A binder to this site on a bacterial DUF3136 domain-containing protein had to cover aromatic and aliphatic side chains on a largely helical surface while accommodating the charged and polar groups among them. All structures and binding outcomes here were computed, with no affinity measurements behind them.

Target: MTKTLKPLTIAALESGFPAYCKALRRLVEAGSSLEKVKRTICWDCLQRLHSSLPRTYHSPEYLFYQYIRTKLILKEI

Starting antibody Fv: VH: QVQLVQSGAEVKKPGSSVKVSCKASGYTFNSYYISWVRQAPGQGLEWIGGIVPINGKTNYNAKFQGRVTITVDKSTTTAYMELSSLRSEDTAVYFCARTPIDYLIFGFDVWGQGTTVTVSS VL: DIQMTQSPSSLSASVGDRVTITCKASQSIYDILAWYQQKPGKAPKFLIYASSPLDSGVPDRFSGSGSGTDFTLTISSLQPEDFATYFCQQELLNTITFGQGTKLEIK

Backbone model:
């Protein structure tokens, strides 16, 4: 698994978008640093989608800071 | 119809306090962060602070920390901003504005009409 | 705090002109940038979020671009209703700052 990854087509990346977002959200909720998150497969997939279709898909940075904002806003005591 | 309706203009003396209200209607009040932004005559926009209505958590611009209190009344869907120890440089139009808590937007999509506060002797 | 610096502070243009307004952040804000239009005596109007997508009902002559520290707002063919002051805004980690504004006046 960790040695090789098949290149994905844009169509395959699009079908995976909900899963990549969910994985990113879980990493943010777990308190992962931006540096750690940038090394993940979901980050790479989200970056490729944004680079190819920037008006359709938000950047992984935009999504990361959205999830950070939501975590900070809704944190319970 | 989504609206933020603010209280009327205020004339205040230096050293006093002002409390501005912002009545929200036409949307789910707890789904939006409410901020206060001011604009001095001929000047730009300055963020004062904001509040999350569902839990009352506030975030203030450090410049105003200690002089500003932002509150909500969920039963009337109204936000309030109180600024104390007023000075002449606090003369401005004060706006309330909302931002969705959803994951797709950073920015203030709806603004109140503004409340003019004048501080003079 | 992240400073937002707009250029120019003001400009004069004619109906039909192409105008470009710039906004520079003191550190990277990625693409977390919004643009507003404000007419005298009115509240700001939301134009653009995430650097480039238009808010609903904003005419196609408006476009935004940029990421990192350097951003632009372009009006491709200026209309009479576009004479206003334009502001950029960032909201990284709930720290909100605005550019000082760019006043667009009729020539």
């Amino acid at each position: 698994m960790t040695k090789t990854l098949k290149p994905l087509t844009i169509a395959a990346l699009e079908s995976g978008f909900p899963a990549y977002c969910k994985a990113l959200r879980r990493l943010v909720e777990a308190g992962s640093s931006l540096e750690k998150v940038k090394r993940t497969i979901c980050w790479d997939c989200l970056q490729r989608l944004h680079s190819s279709l920037p008006r359709t898909y938000h950047s992984p940075e935009y999504l990361f800071y959205q999830y950070i904002r939501t975590k900070l806003i809704l944190k319970e005591i | 119809q989504v609206q933020l309706v603010q209280s009327g203009a205020e004339v205040k003396k230096p050293g006093s306090s002002v409390k501005v209200s912002c009545k929200a209607s036409g949307y789910t009040f707890n789904s939006y962060y409410i901020s206060w932004v001011r604009q001095a005559p001929g000047q730009g926009l300055e963020w004062i602070g904001g509040i999350v209505p569902i839990n009352g958590k506030t975030n203030y611009n450090a410049k105003f920390q200690g002089r500003v209190t932002i509150t909500v009344d969920k039963s009337t869907t109204t936000a309030y901003m109180e600024l104390s120890s007023l000075r002449s440089e606090d003369t401005a139009v004060y706006f309330c504005a909302r931002t969705p808590i959803d994951y797709l937007i950073f920015g203030f999509d709806v603004w109140g009409q503004g409340t003019t506060v004048t501080v003079s002797s | 705090d992240i400073q937002m610096t707009q250029s120019p502070s003001s400009l004069s243009a004619s109906v039909g002109d192409r105008v470009t307004i710039t906004c520079k952040a003191s550190q990277s804000i990625y693409d977390i940038l919004a643009w507003y239009q404000q007419k005298p005596g009115k509240a700001p109007k939301f134009l653009i979020y995430a650097s480039s997508p238009l808010d609903s009902g904003v005419p196609d002559r408006f476009s935004g671009s940029g990421s990192g520290t350097d951003f632009t707002l372009t009006i491709s063919s200026l209309q009479p209703e576009d004479f206003a002051t334009y502001f950029c805004q960032q909201e990284l980690l709930n720290t909100i700052t605005f550019g000082q504004g760019t006043k667009l006046e009729i020539k």

Numbering is sequential along each chain, and binder residues carry a VH or VL label. Initially, VL CDR residues and VH Phe106 gathered around target Tyr62 and Tyr65, VL Glu91 paired with target Arg69, and VH CDR-H2 and CDR-H3 met target Ile73. This Fv served as the current lead until a design surpassed it.

## Design 1: VL Ala50

With tryptophan in place of VL Ala50, predicted affinity fell far below the current lead's. The CDR-L2 alanine had rested against target Tyr62, and the variant could not be placed reliably. The indole was probably too large for the space.

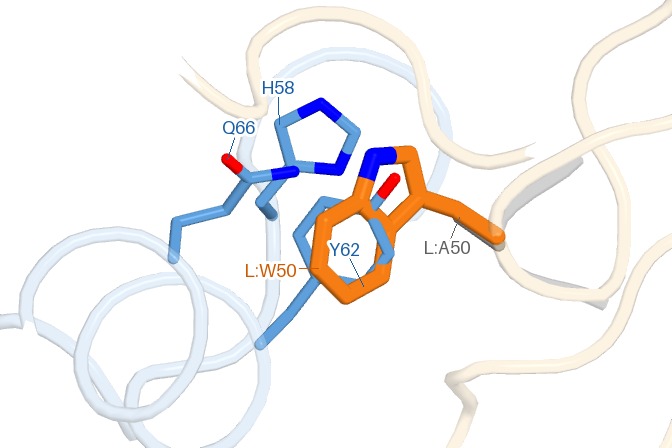
Tryptophan (orange) in place of VL Ala50 (gray), overlaid on the earlier pose, with target His58, Tyr62 and Gln66 (blue). Only one of the repeated predictions is pictured each time, with dashes for its possible hydrogen bonds; the text goes by what most predictions agree on, which may be fewer bonds.

## Design 2: VH Ile101

The design with threonine in place of VH Ile101 was predicted to underperform the current lead. This CDR-H3 isoleucine had packed against target Ile73, and no dependable binding mode emerged without it. Smaller, polar threonine presumably suited that hydrophobic neighbor less well.

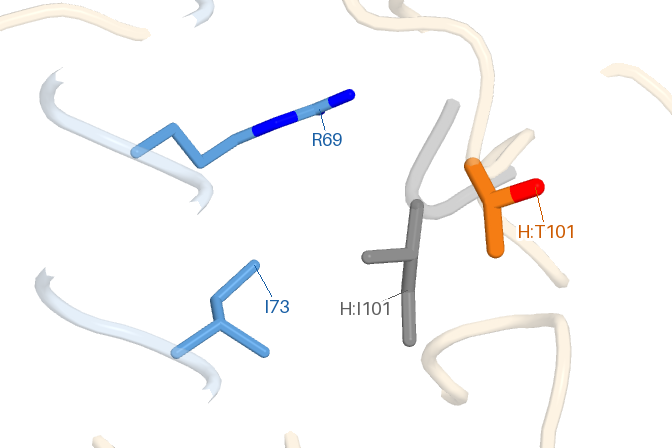
Threonine in place of VH Ile101, overlaid on the earlier pose, with target Arg69 and Ile73.

## Design 3: VL Ile32

Glutamate in place of VL Ile32 was modelled as strongly destabilizing for binding. The CDR-L1 isoleucine had lain against target Tyr62 and Tyr65, whereas the variant's placement was uncertain. Burying a carboxylate beside those rings would likely carry a heavy desolvation cost.

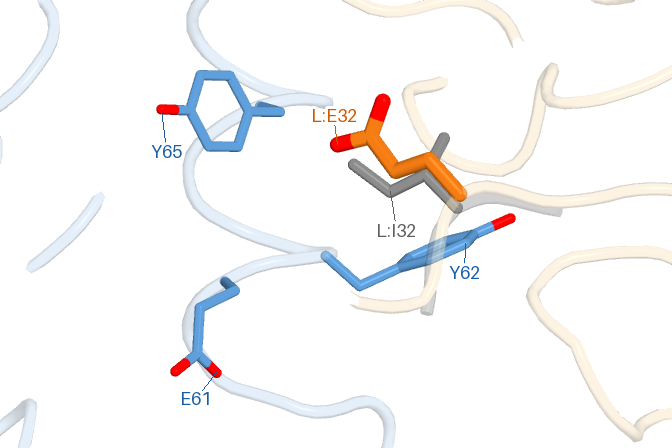
Glutamate in place of VL Ile32, overlaid on the earlier pose, with target Glu61, Tyr62 and Tyr65.

## Design 4: VL Asp31

Leucine in place of VL Asp31 meant much poorer predicted binding. The CDR-L1 aspartate had hydrogen-bonded to target Ser59 and leaned on Tyr62. No convincing complex emerged with leucine, perhaps because its side chain could not supply that bond.

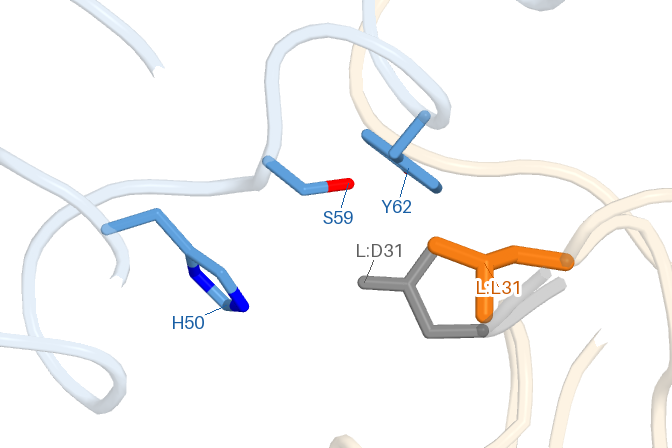
Leucine in place of VL Asp31, with target His50, Ser59 and Tyr62.

## Design 5: VL Ser52

With aspartate in place of VL Ser52, computed affinity was roughly maintained. The CDR-L2 serine had lacked a consistent partner, while aspartate formed a salt bridge with target Arg55. Desolvating the charges may have offset their attraction. The starting Fv remained the current lead.

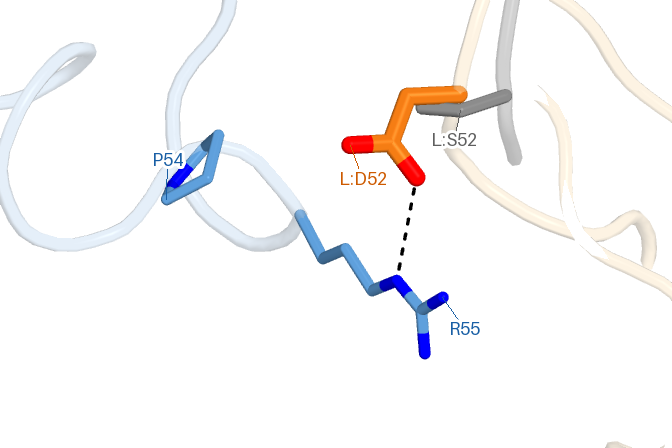
Aspartate in place of VL Ser52, with target Pro54 and Arg55.

## Design 6: VH Leu104

The design with serine in place of VH Leu104 outperformed the current lead in the predictions and replaced it. Leucine had packed against target His58 and made backbone hydrogen bonds with His58 and Tyr62; serine only grazed these and Gln66.

Elsewhere in CDR-H3, VH Asp102 gained backbone bonds with target Gln66 and Thr70, and VH Tyr103 traded its backbone bond with Gln66 for a hydrogen bond to Arg69. VH Pro100 and VH Ile105 lost their backbone bonds with Arg69. The smaller residue may have let the loop settle more favorably.

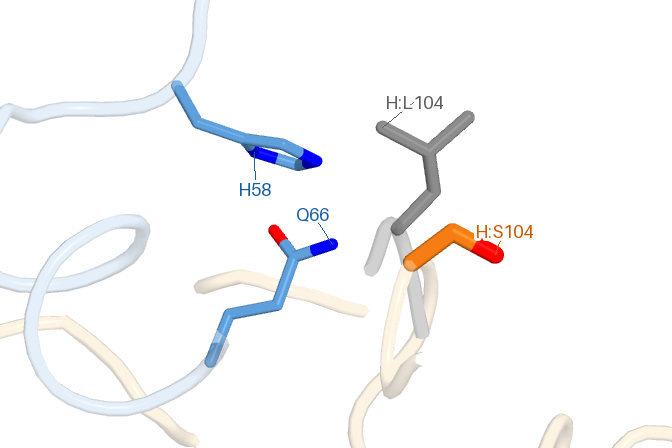
Serine in place of VH Leu104, with target His58 and Gln66.

## Design 7: VL Pro53

Isoleucine in place of VL Pro53 was predicted to stabilize binding and was carried forward. Proline had brushed target Arg55, and isoleucine brushed His58 as well. Extra nonpolar surface or a freer CDR-L2 backbone might have helped, but such faint contacts left the cause open.

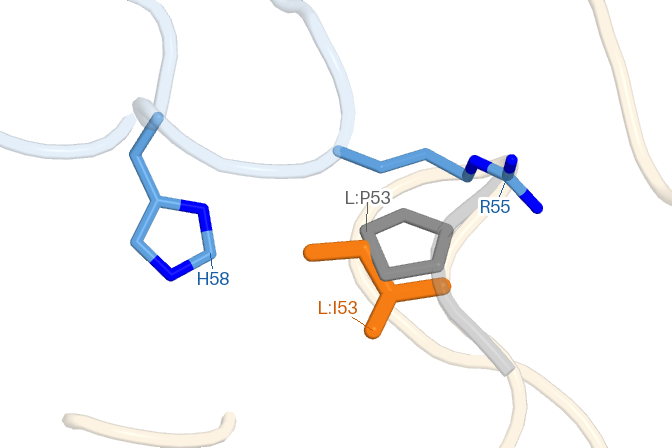
Isoleucine in place of VL Pro53, with target Arg55 and His58.

## Design 8: VH Ile105

Lysine in place of VH Ile105 left modelled binding essentially unaffected and was not kept. Both side chains merely skimmed target Tyr62, suggesting room for a charge. VL Leu92 gained a backbone hydrogen bond with target Arg69 as VH Tyr103 lost its bond to that residue.

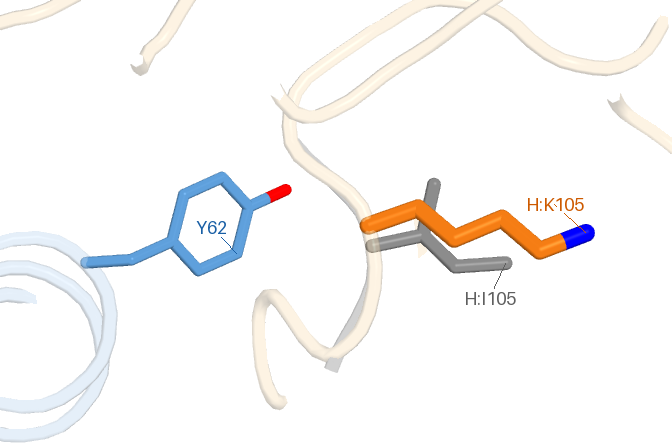
Lysine in place of VH Ile105, with target Tyr62.

## Design 9: VL Glu91

With serine in place of VL Glu91, predicted affinity dropped sharply relative to the current lead. The CDR-L3 glutamate had held target Arg69 through a salt bridge and a backbone hydrogen bond. The variant had no well-defined bound position, plausibly because short, neutral serine could not balance the arginine's charge.

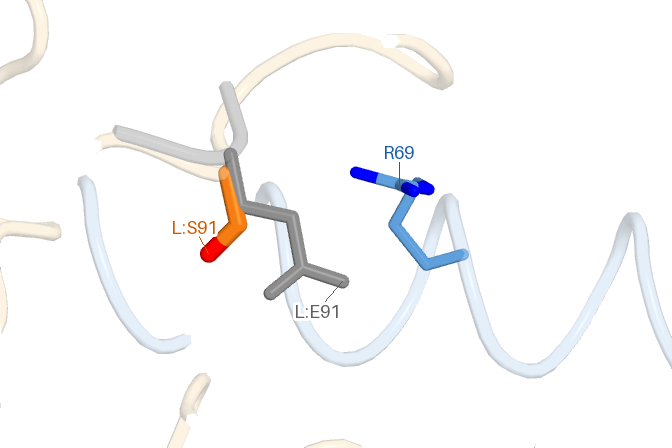
Serine in place of VL Glu91, overlaid on the earlier pose, with target Arg69.

## Design 10: VL Ile53

The design with glutamate in place of VL Ile53 was computed to trail the current lead by a wide margin. Glutamate kept isoleucine's faint contacts with target Arg55 and His58 and also grazed Pro54, while VL Tyr30 gained packing against target Leu34. These contacts did not explain the loss, though no salt bridge to Arg55 formed to offset the new charge.

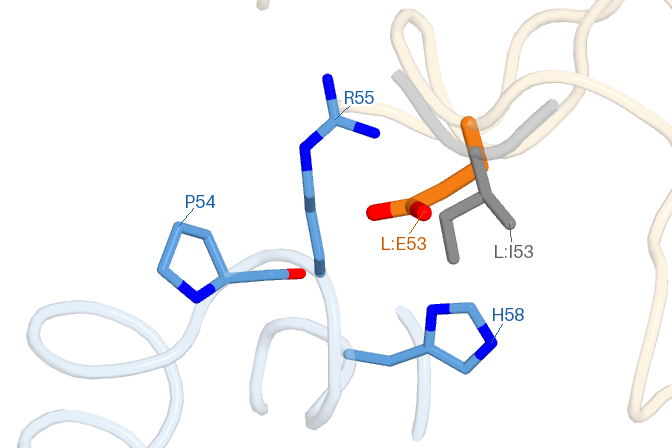
Glutamate in place of VL Ile53, with target Pro54, Arg55 and His58.

## Design 11: VL Tyr30

Methionine in place of VL Tyr30 was predicted to destabilize binding severely. Both residues lay against target Glu61 and Tyr65, so the partners alone gave no explanation. A rigid aromatic ring may have fitted that surface better than a flexible thioether.

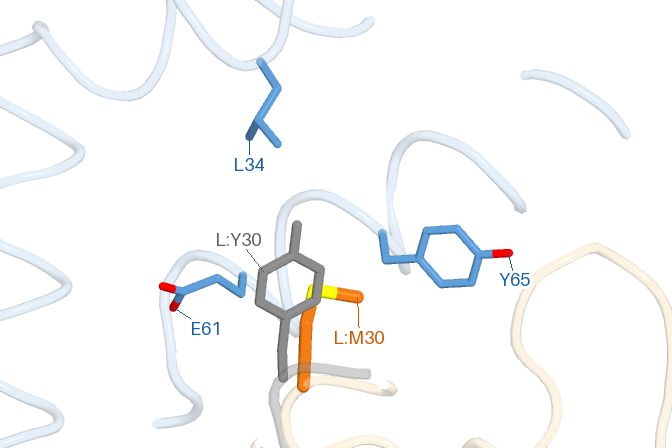
Methionine in place of VL Tyr30, with target Leu34, Glu61 and Tyr65.

## Design 12: VH Tyr33

Valine in place of VH Tyr33 brought improved predicted binding, and this design became the current lead. The CDR-H1 tyrosine had made no lasting contact, whereas valine lightly touched target Ile73. Target Arg69 gained a backbone hydrogen bond with VL Leu92 and lost its bond with VH Tyr103. That exchange had come without benefit in design 8, so reduced bulk near Ile73 seemed a likelier cause.

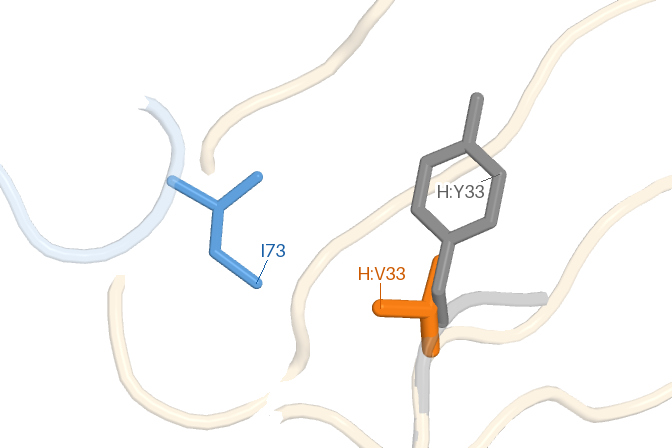
Valine in place of VH Tyr33, with target Ile73.

## Design 13: VH Tyr103

With serine in place of VH Tyr103, modelled affinity decreased from that of the current lead. Tyrosine had covered target Arg69 and Ile73; serine instead made backbone hydrogen bonds with Gln66 and Arg69.

VH Asp102 exchanged its backbone bonds with target Gln66 and Thr70 for a salt bridge to Arg25 and packing against Thr70. VH Ile101 gained a backbone bond with Thr70, and VL Glu91 lost its backbone bond with Arg69. The new contacts apparently did not repay the lost ones.

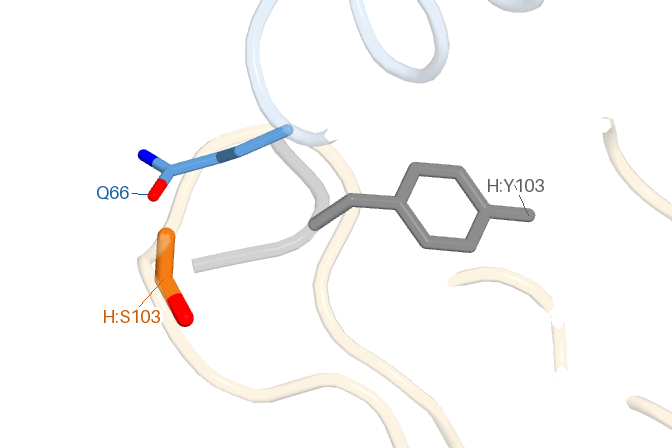
Serine in place of VH Tyr103, with the old binder overlaid on the new pose beside target Gln66.

## Design 14: VH Ile105

The design with tyrosine in place of VH Ile105 was predicted to perform like the current lead, which was retained. Tyrosine, like isoleucine, scarcely reached target Tyr62, which probably explained the tolerance. The backbone hydrogen bond of VH Ser104 moved from target Tyr62 to His58, and VL Leu93 lost its backbone bond with Arg69.

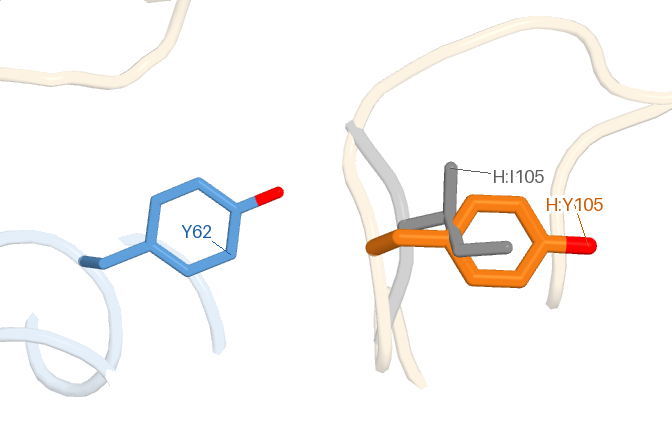
Tyrosine in place of VH Ile105, with target Tyr62.

## Design 15: VL Ala50

Phenylalanine in place of VL Ala50 gave far poorer computed binding. Alanine's contact with target Tyr62 again gave way to an unreliable complex. Together with the tryptophan result, this suggested a space too tight for an aromatic ring.

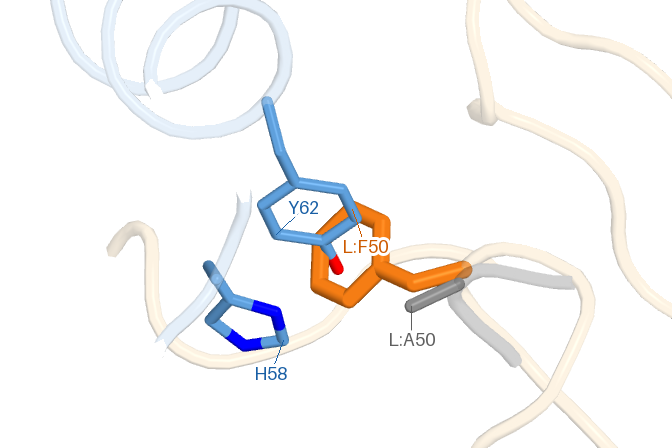
Phenylalanine in place of VL Ala50, overlaid on the earlier pose, with target His58 and Tyr62.

## Design 16: VL Leu93

With valine in place of VL Leu93, predicted affinity stayed about level, and the change was not adopted. Both CDR-L3 residues made a backbone hydrogen bond with target Arg69, an interaction that presumably depended little on side-chain length.

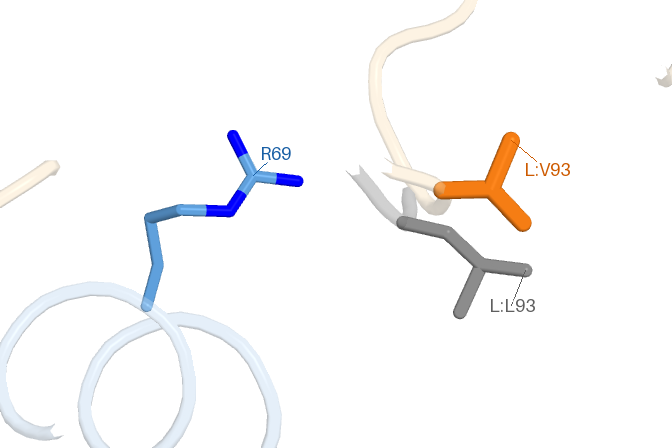
Valine in place of VL Leu93, with target Arg69.

## The resulting Fv

Design 12 was the best overall, with predicted binding far better than at the start and a confidently modelled interface. It carried serine in place of VH Leu104, isoleucine in place of VL Pro53 and valine in place of VH Tyr33.

Final Fv: VH: QVQLVQSGAEVKKPGSSVKVSCKASGYTFNSYVISWVRQAPGQGLEWIGGIVPINGKTNYNAKFQGRVTITVDKSTTTAYMELSSLRSEDTAVYFCARTPIDYSIFGFDVWGQGTTVTVSS VL: DIQMTQSPSSLSASVGDRVTITCKASQSIYDILAWYQQKPGKAPKFLIYASSILDSGVPDRFSGSGSGTDFTLTISSLQPEDFATYFCQQELLNTITFGQGTKLEIK

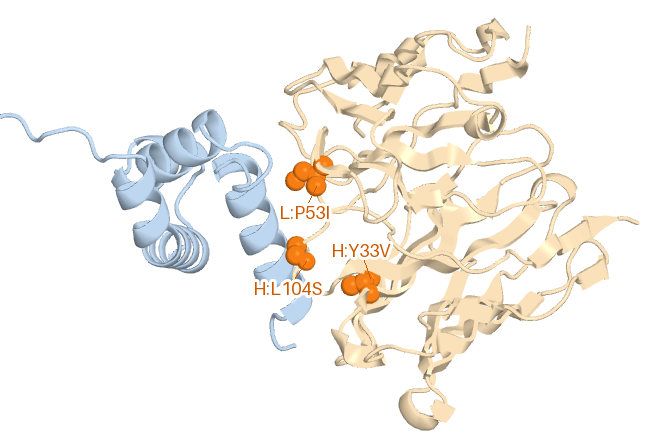
The final complex, with the target pale blue, the binder pale orange and side chains differing from the start as orange spheres.

## What this target wanted

Around target Tyr62 and Tyr65, where VH Phe106 also packed but was never varied, the predictions favored an aromatic ring at VL 30, a hydrophobic side chain at VL 32 and a small one at VL 50. They favored VL Asp31 as the partner for target Ser59 and VL Glu91 for Arg69. Near target Ile73, they preferred aliphatic VH Ile101 and aromatic VH Tyr103, alongside the untested contacts of CDR-H2.

Where side-chain contact was light, the predictions favored compact VH Val33, small VH Ser104 and nonpolar VL Ile53, while VH 105, VL 52 and VL 93 tolerated the changes tried. They argued against bulk at VL 50, negative charge at VL 32 or VL 53, removing the acids at VL 31 and VL 91, and trading established hydrophobic packing for polar contacts.